# Reshaping a nanobody interface against a PARP-type domain protein

The target was a PARP-type domain-containing protein from Alphaproteobacteria, and the sequence used may be a single domain of it. The site combined strands bearing hydrophobic and aromatic side chains with neighbouring loops and an acidic helical patch.

Target sequence: MTEKRLWIALVTFERRDEKQHMLPEWAHGACGWMVAVAQDEEAARGLLVRDVESQGFRVLAIEDEREVFGDDEIEEVDDHLAMNFRVIEPRKQTVWGTIHGYMGEGEA

Starting nanobody (VHH, 124 residues): QVQLQESGGGLVQPGGSLRLSCAASGRTSGFYAMGWFRQAPGKGREFVASIKWRSGSTDYTDSVKGRFTISRDNAKNTMYLQMNNLKPEDTATYYCARSFIPRYLRVAGNYEHWGQGTQVTVSS

This is the structural model for those sequences.
């Protein structure tokens, strides 16, 4: 029986293809907290990268990654992430929280 | 909801010092960084300094390096700006702000929450 552990991390990413439409046109990139369900930190990181990149993004950084043991710890970083985690389907291994778009330096 | 309140502004002579405080209250989950901006009459908001909350990593605009120090107290949810060797050109309304973004912290548009501002006037 495989033990599944919970990991959170702040993931920063940007559009890989100009035609990516999940971010508003004003956004240079975005970040958000995510949950991964994985056996260890390296597996968690791989799941996060794979999910973000499957959506047409390039991962720029994964920061503040740590193991958590319940939805209270998830809620500490993002209420929406905790809400989404509570309804995760059994086979899903990643959960997205609030996505915060950002502007680059020199953009209006 | 989050509220940011600046304090510590005032009138000071050139060469003097002030310490600004920014206290956060209300629900405060998940922010990444805080910053100070300032606005002189007739000008836009100018980046002064930022601090990444967990790491303590700091950044400053060139005109304040060596004179201003940003810091934070995690237990009090409070950020500070120690301003030394003040000059007339430092005269402005100073705003604290909070961001969920780990990059481009010099860009005011990347901060979601703002205080009401505190006036700093440097004059003889």
């Amino acid at each position: 029986m495989t033990e599944k552990r919970l990991w959170i991390a702040l993931v920063t990413f940007e559009r890989r293809d100009e035609k990516q439409h999940m971010l508003p046109e004003w956004a240079h990139g975005a970040c958000g907290w995510m949950v991964a369900v994985a056996q260890d930190e390296e597996a968690a990181r791989g799941l996060l990268v794979r999910d973000v990149e499957s959506q047409g993004f390039r991962v720029l950084a994964i920061e503040d990654e740590r193991e958590v043991f319940g939805d209270d710890e998830i809620e500490e970083v993002d209420d929406h992430l905790a809400m989404n985690f509570r309804v995760i389907e059994p086979r899903k291994q990643t959960v997205w929280g609030t996505i915060h778009g950002y502007m680059g330096e020199g953009e209006a | 909801q989050v509220q940011l309140q600046e304090s510590g502004g005032g009138l000071v002579q050139p060469g003097g010092s002030l310490r600004l405080s920014c206290a956060a209250s209300g629900r405060t989950s998940g922010f990444y960084a805080m910053g100070w901006f300032r606005q002189a009459p007739g000008k836009g908001r100018e980046f002064v300094a930022s601090i990444k909350w967990r790491s303590g990593s700091t950044d400053y605009t060139d005109s304040v390096k060596g004179r201003f120090t940003i810091s934070r107290d995690n237990a009090k949810n409070t950020m500070y700006l120690q301003m030394n060797n003040l000059k007339p050109e430092d005269t402005a309304t100073y705003y604290c702000a909070r961001s969920f973004i780990p990059r481009y912290l010099r860009v005011a548009g990347n901060y979601e929450h703002w205080g009401q501002g505190t006036q700093v006037t440097v004059s003889s």

Numbering runs sequentially along each chain and follows no antibody scheme. All structures and binding changes described here are computational predictions, not experimental observations.

At the start, the binder's CDR3 lay across target L10, T12, C31 and the stretch from H100 to E105. In CDR1, Y32 reached target L10 and E63, and R27 formed a salt bridge with target D79. In CDR2, R54 rested against target D64 and R66. Each variant was made from the running best and compared with it.

## 1. I101→V

Shortening binder I101 to valine improved predicted binding. This CDR3 residue kept its contacts with target H100 and Y102 and added C31, while binder R103 gained packing on target Y102. The smaller β-branched side chain probably let the loop settle more closely against the strands. The change was carried forward.

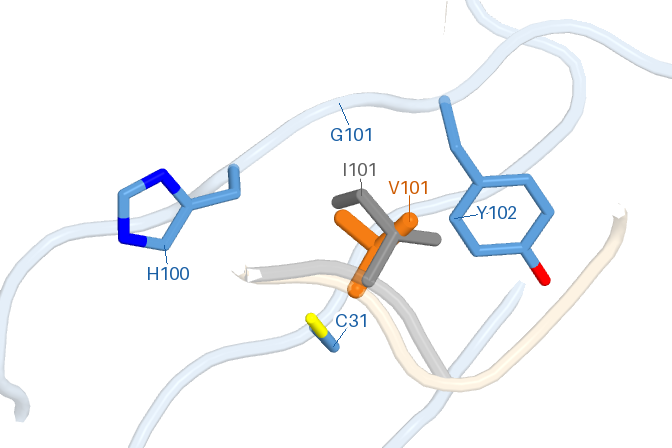
I101→V with target C31, H100, G101 and Y102, showing the old side chain in gray, the new one in orange and target residues in blue. The close-ups each come from a single predicted structure, whose polar contacts are dashed; the text counts only contacts that most of the models share.

## 2. E112→A

Alanine in place of binder E112 was predicted to be neutral, and the running best stood. The glutamate had only grazed target H100, and alanine made no lasting contact, so there was apparently little to lose.

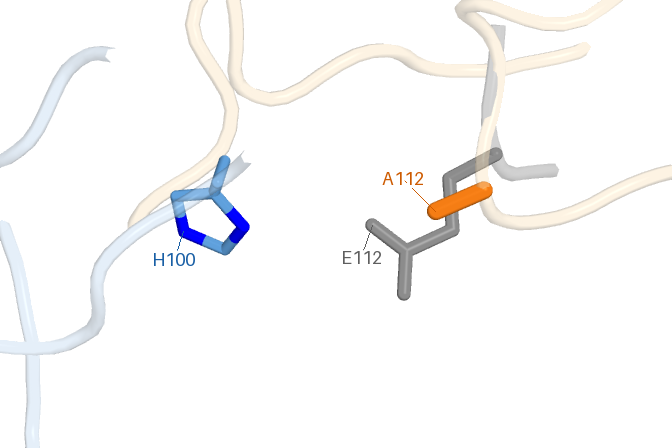
E112→A with target H100.

## 3. R103→H

The variant with histidine at binder position 103 ranked worse. Arginine had lain against target T12, L60 and Y102, whereas histidine kept T12 and Y102 but no longer reached L60. A short, rigid ring may have followed this surface less well than the flexible arginine.

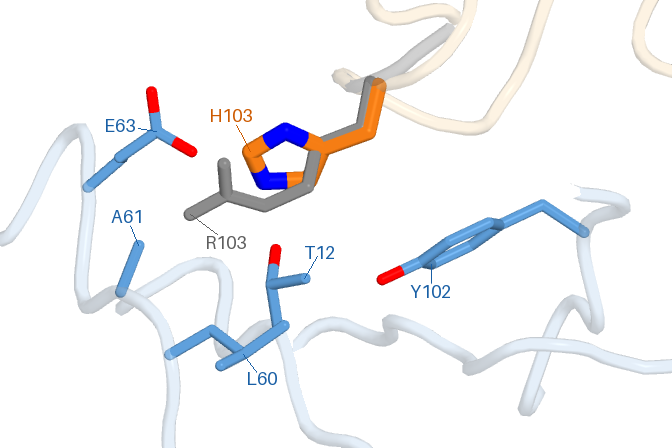
R103→H with target T12, L60, A61, E63 and Y102.

## 4. Y32→W

Enlarging binder Y32 to tryptophan left predicted binding essentially unchanged, so tyrosine stayed. The indole kept target L10 and spread over W33, E63 and D64, but the hydrogen bond to E63 disappeared. The added packing may simply have offset that loss.

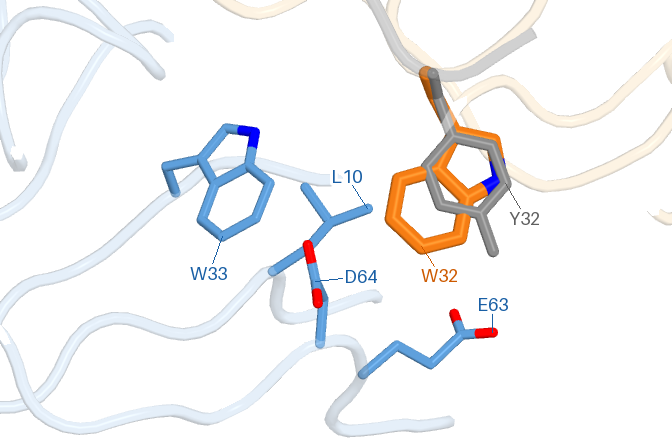
Y32→W with target L10, W33, E63 and D64.

## 5. V101→L

Replacing binder V101 with leucine gave a poorer predicted binder. Leucine held target C31 and Y102 but lost H100. Elsewhere, binder Y32 switched its hydrogen bond from target E63 to D64, and binder R54 lost a salt bridge to that aspartate. Binder R103 left target Y102 and paired with target E63, which binder P102 also now touched. The longer, differently branched side chain seemed to shift how the loops sat.

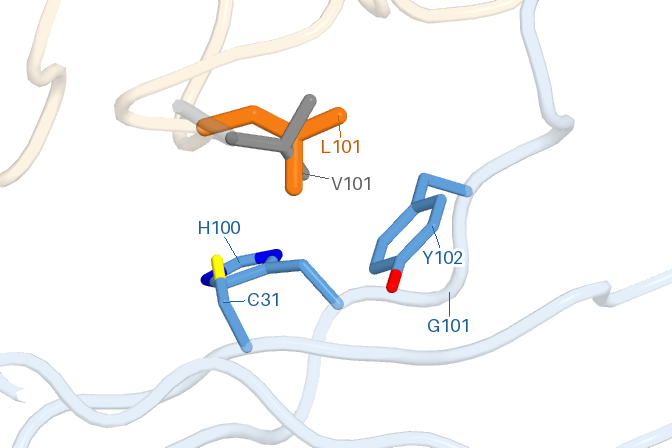
V101→L with target C31, H100, G101 and Y102.

## 6. E112→D

With aspartate at binder position 112, the variant ranked about the same and was not kept. The shorter acid lost the faint contact with target H100. Like the alanine result, this suggested a peripheral position.

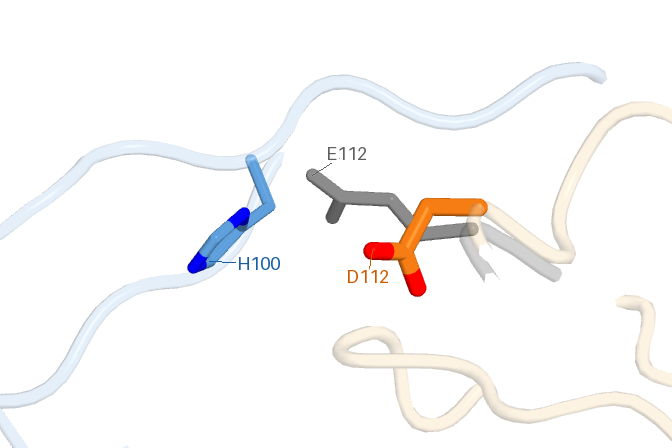
E112→D with target H100.

## 7. P102→H

Changing binder P102 to histidine was predicted to be strongly deleterious. Proline had nestled against target L10 and C31. Histidine left both to contact and hydrogen-bond with target T12, while binder R54 gained packing on target D64. These gains apparently could not replace proline's compact hydrophobic fit, or perhaps its restraint on the CDR3 backbone.

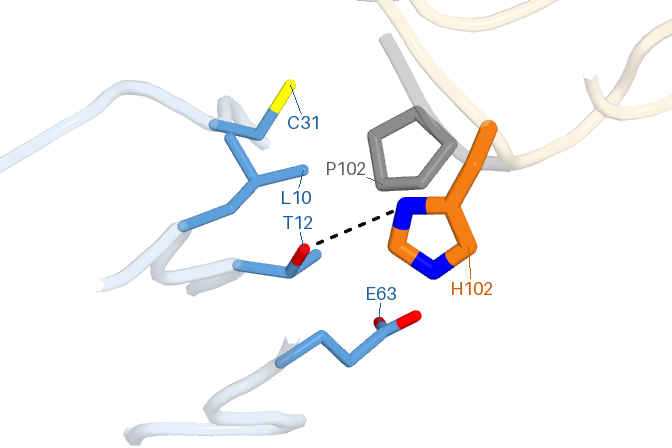
P102→H with target L10, T12, C31 and E63.

## 8. Y32→V

Valine at binder position 32 ranked better and joined V101 in the running best. It gave up tyrosine's hydrogen bond to target E63, kept L10 and added W33. Binder K52 now formed a salt bridge with target E63, and binder G30 made a backbone-to-backbone hydrogen bond with target V77. Binder R54 traded its salt bridge to target D64 for packing. Since tryptophan had also reached target W33 without benefit, the gain plausibly came from a small side chain making room for its neighbours.

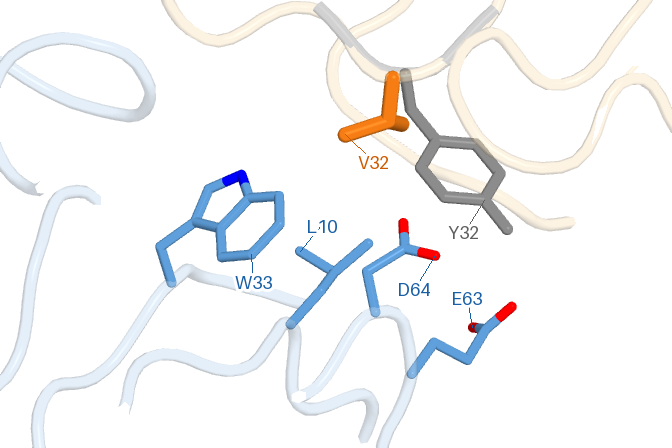
Y32→V with target L10, W33, E63 and D64.

## 9. R103→F + G109→Y

Placing phenylalanine at 103 and tyrosine at 109 in the binder's CDR3 reduced predicted binding. Phenylalanine kept arginine's contacts with target T12 and Y102 and added L60 and A61. Tyrosine lay against target W26 and M103, where glycine had only brushed M103. Binder R27 lost its packing on target D79. Broader aromatic coverage therefore did not help, though the contacts did not reveal why, or which change was responsible.

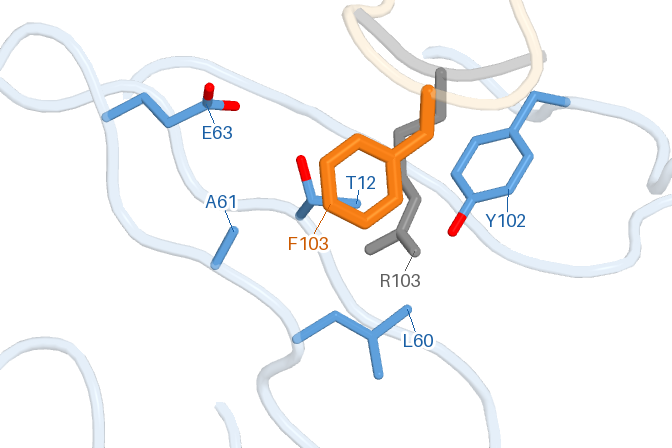
R103→F with target T12, L60, A61, E63 and Y102.

## 10. F100→Y

Converting binder F100 to tyrosine was predicted to be neutral, and phenylalanine was retained. Either ring rested on target H100, and the added hydroxyl found no evident partner.

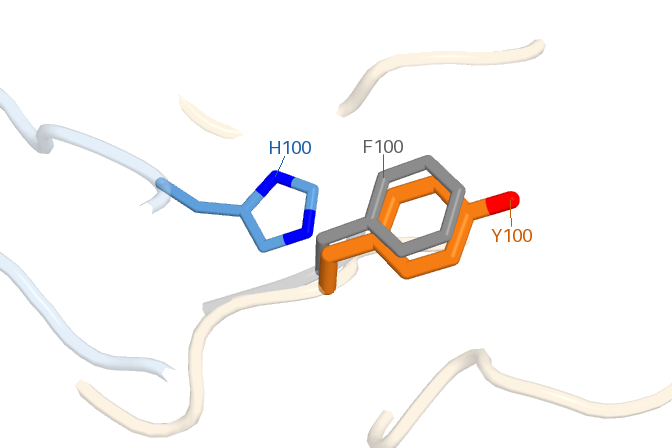
F100→Y with target H100.

## 11. S29→L

Predicted binding was about the same when binder S29 became leucine, so the running best kept serine. This CDR1 residue had touched target E76 on the acidic helical patch. Leucine extended to target D79 as well, but binder R27 lost its packing there, so one contact may merely have replaced another.

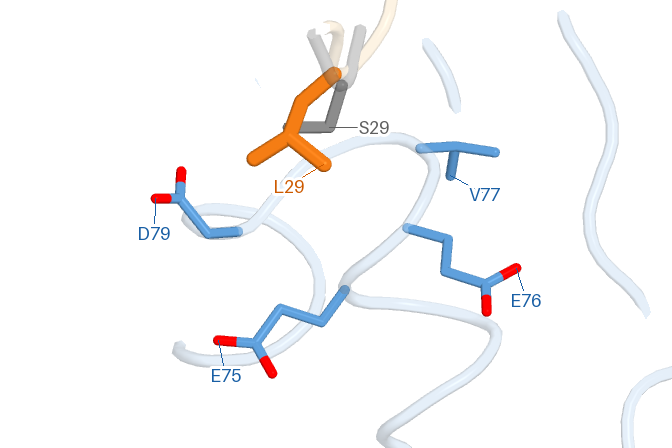
S29→L with target E75, E76, V77 and D79.

## 12. R103→T + R106→G

Exchanging binder R103 for threonine and R106 for glycine produced a better predicted binder, and both changes were carried forward. Threonine kept target Y102 but released T12, and position 106 had no persistent target contact before or after. Binder R27 lost packing on target D79. These contacts did not explain the gain. Reduced positive charge or altered loop flexibility might have contributed, but neither change was tested alone.

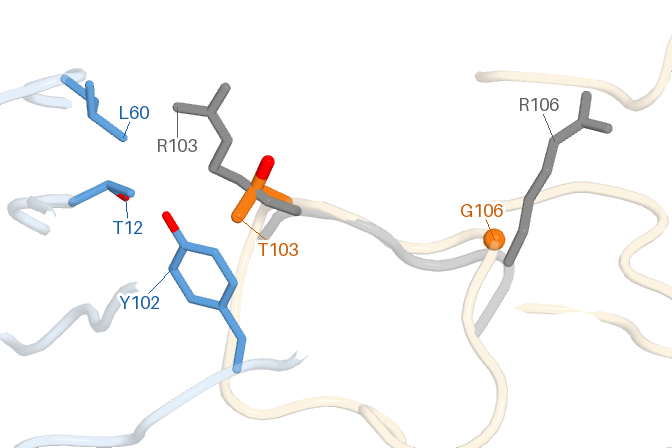
R103→T + R106→G with target T12, L60 and Y102.

## 13. G30→S + V101→P

The variant combining serine at binder position 30 with proline at 101 was predicted to bind far worse. Glycine had lightly touched target E76 and V77, whereas serine brushed only V77. Proline kept target C31 and Y102 but lost H100, as leucine had. Binder F100 gained target L10, C31 and W33, while binder V32 lost its contact with that tryptophan. Proline may have reshaped CDR3, although losing the flexible CDR1 glycine could also have mattered.

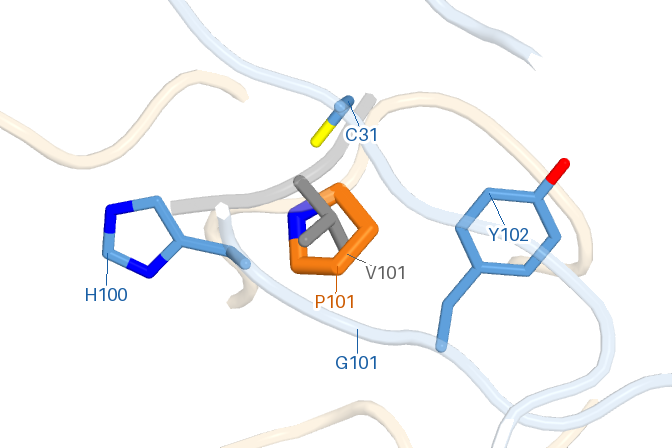
V101→P with target C31, H100, G101 and Y102.

## 14. F100→Y

Tyrosine at binder position 100, now alongside T103 and G106, again left predicted binding unchanged and was not adopted. It leaned on target H100 just as phenylalanine did, suggesting that the shared ring supplied the contact in both backgrounds.

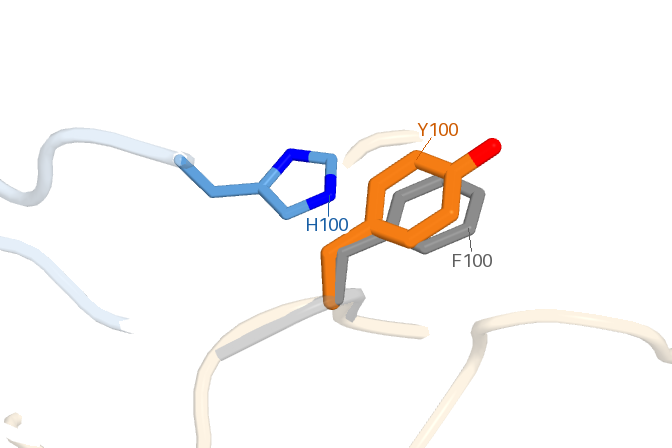
F100→Y with target H100.

## 15. V32→L + G109→N

Leucine at binder position 32 together with asparagine at 109 ranked worse. Leucine kept target L10 but lost W33, while asparagine made fuller contact with target M103 than glycine had. The salt bridge from binder K52 to target E63 broke, and binder R54 left target R66 and paired with D64. This partly reversed the arrangement that had accompanied valine, consistent with a preference for a small residue at 32, but an effect of asparagine could not be excluded.

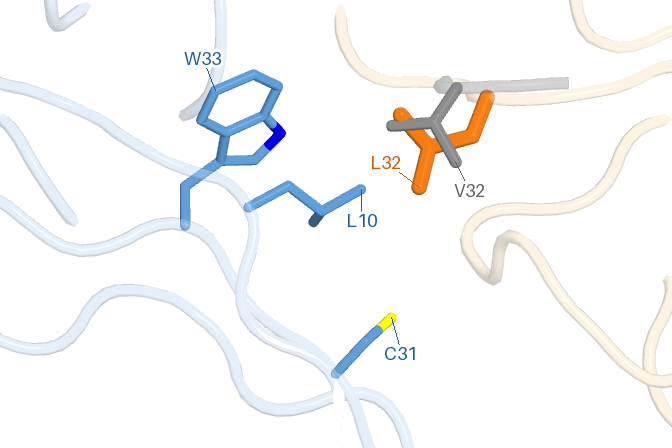
V32→L with target L10, C31 and W33.

## 16. T103→P

Proline in place of binder T103 was predicted to be deleterious. It kept target Y102 and added T12, and binder P102 gained contact with target E63. The added contacts offered no clear explanation, though consecutive prolines may have constrained the loop unfavourably.

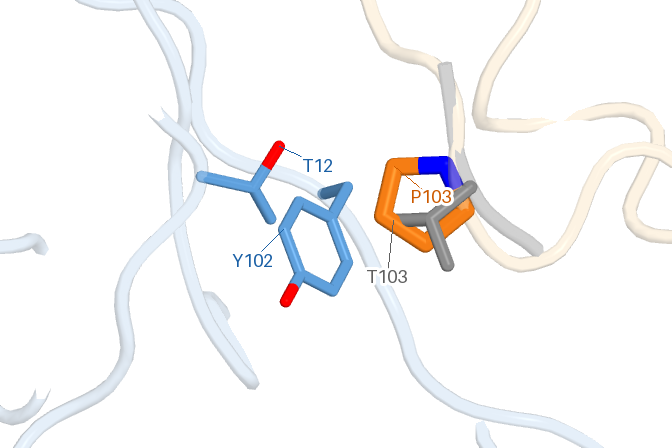
T103→P with target T12 and Y102.

## 17. G109→S

Serine at binder position 109 ranked level with the running best, which kept glycine. Glycine had skimmed target M103, and serine added only a glancing contact with target A108, apparently too little to matter.

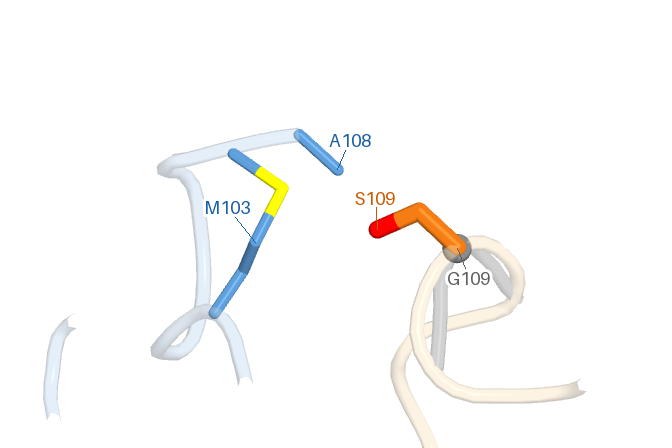
G109→S with target M103 and A108.

## The final design and what the target wants

The overall best was variant 12, carrying Y32→V + I101→V + R103→T + R106→G. It ranked far better than the starting design, and its interface was predicted with moderate confidence.

Final sequence: QVQLQESGGGLVQPGGSLRLSCAASGRTSGFVAMGWFRQAPGKGREFVASIKWRSGSTDYTDSVKGRFTISRDNAKNTMYLQMNNLKPEDTATYYCARSFVPTYLGVAGNYEHWGQGTQVTVSS

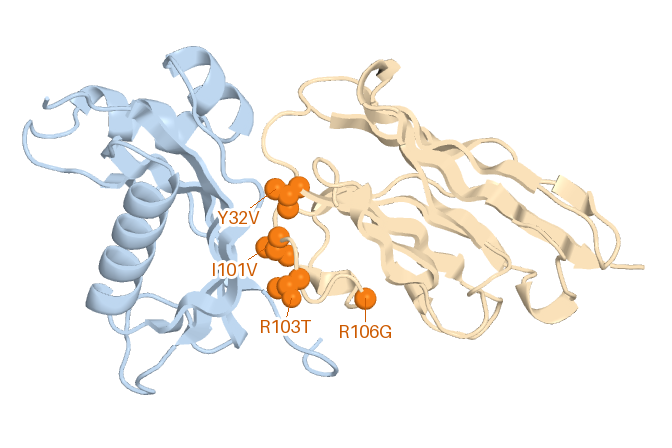
The whole final complex, with the target in pale blue, the binder in pale orange and the side chains that differ from the start as orange spheres.

The predictions favoured compact hydrophobic side chains against the target's strands: binder V101 on target C31, H100 and Y102, binder P102 on target L10 and C31, and binder V32 on target L10 and W33. Either phenylalanine or tyrosine suited binder position 100. Threonine at binder position 103, resting on target Y102, was favoured in combination with glycine at 106.

Around this core, binder R27 and K52 formed salt bridges with target D79 and E63, respectively. Binder Y104 hydrogen-bonded to target H28 and lay against Y102, G104 and E105, while binder N110 hydrogen-bonded to the backbone of target M103. Binder R54 sat against target D64 and the like-charged R66. None of these binder positions was varied, so their preferences remained untested.

The predictions argued against leucine at binder position 101, histidine or proline at 103, and especially histidine at 102. They also disfavoured R103→F + G109→Y, V32→L + G109→N and, strongly, G30→S + V101→P, each judged only as a pair. The changes at 29 and 112, and serine at 109, made little difference. Overall, predicted binding benefited more from small, well-seated side chains than from larger ones that touched more of the target.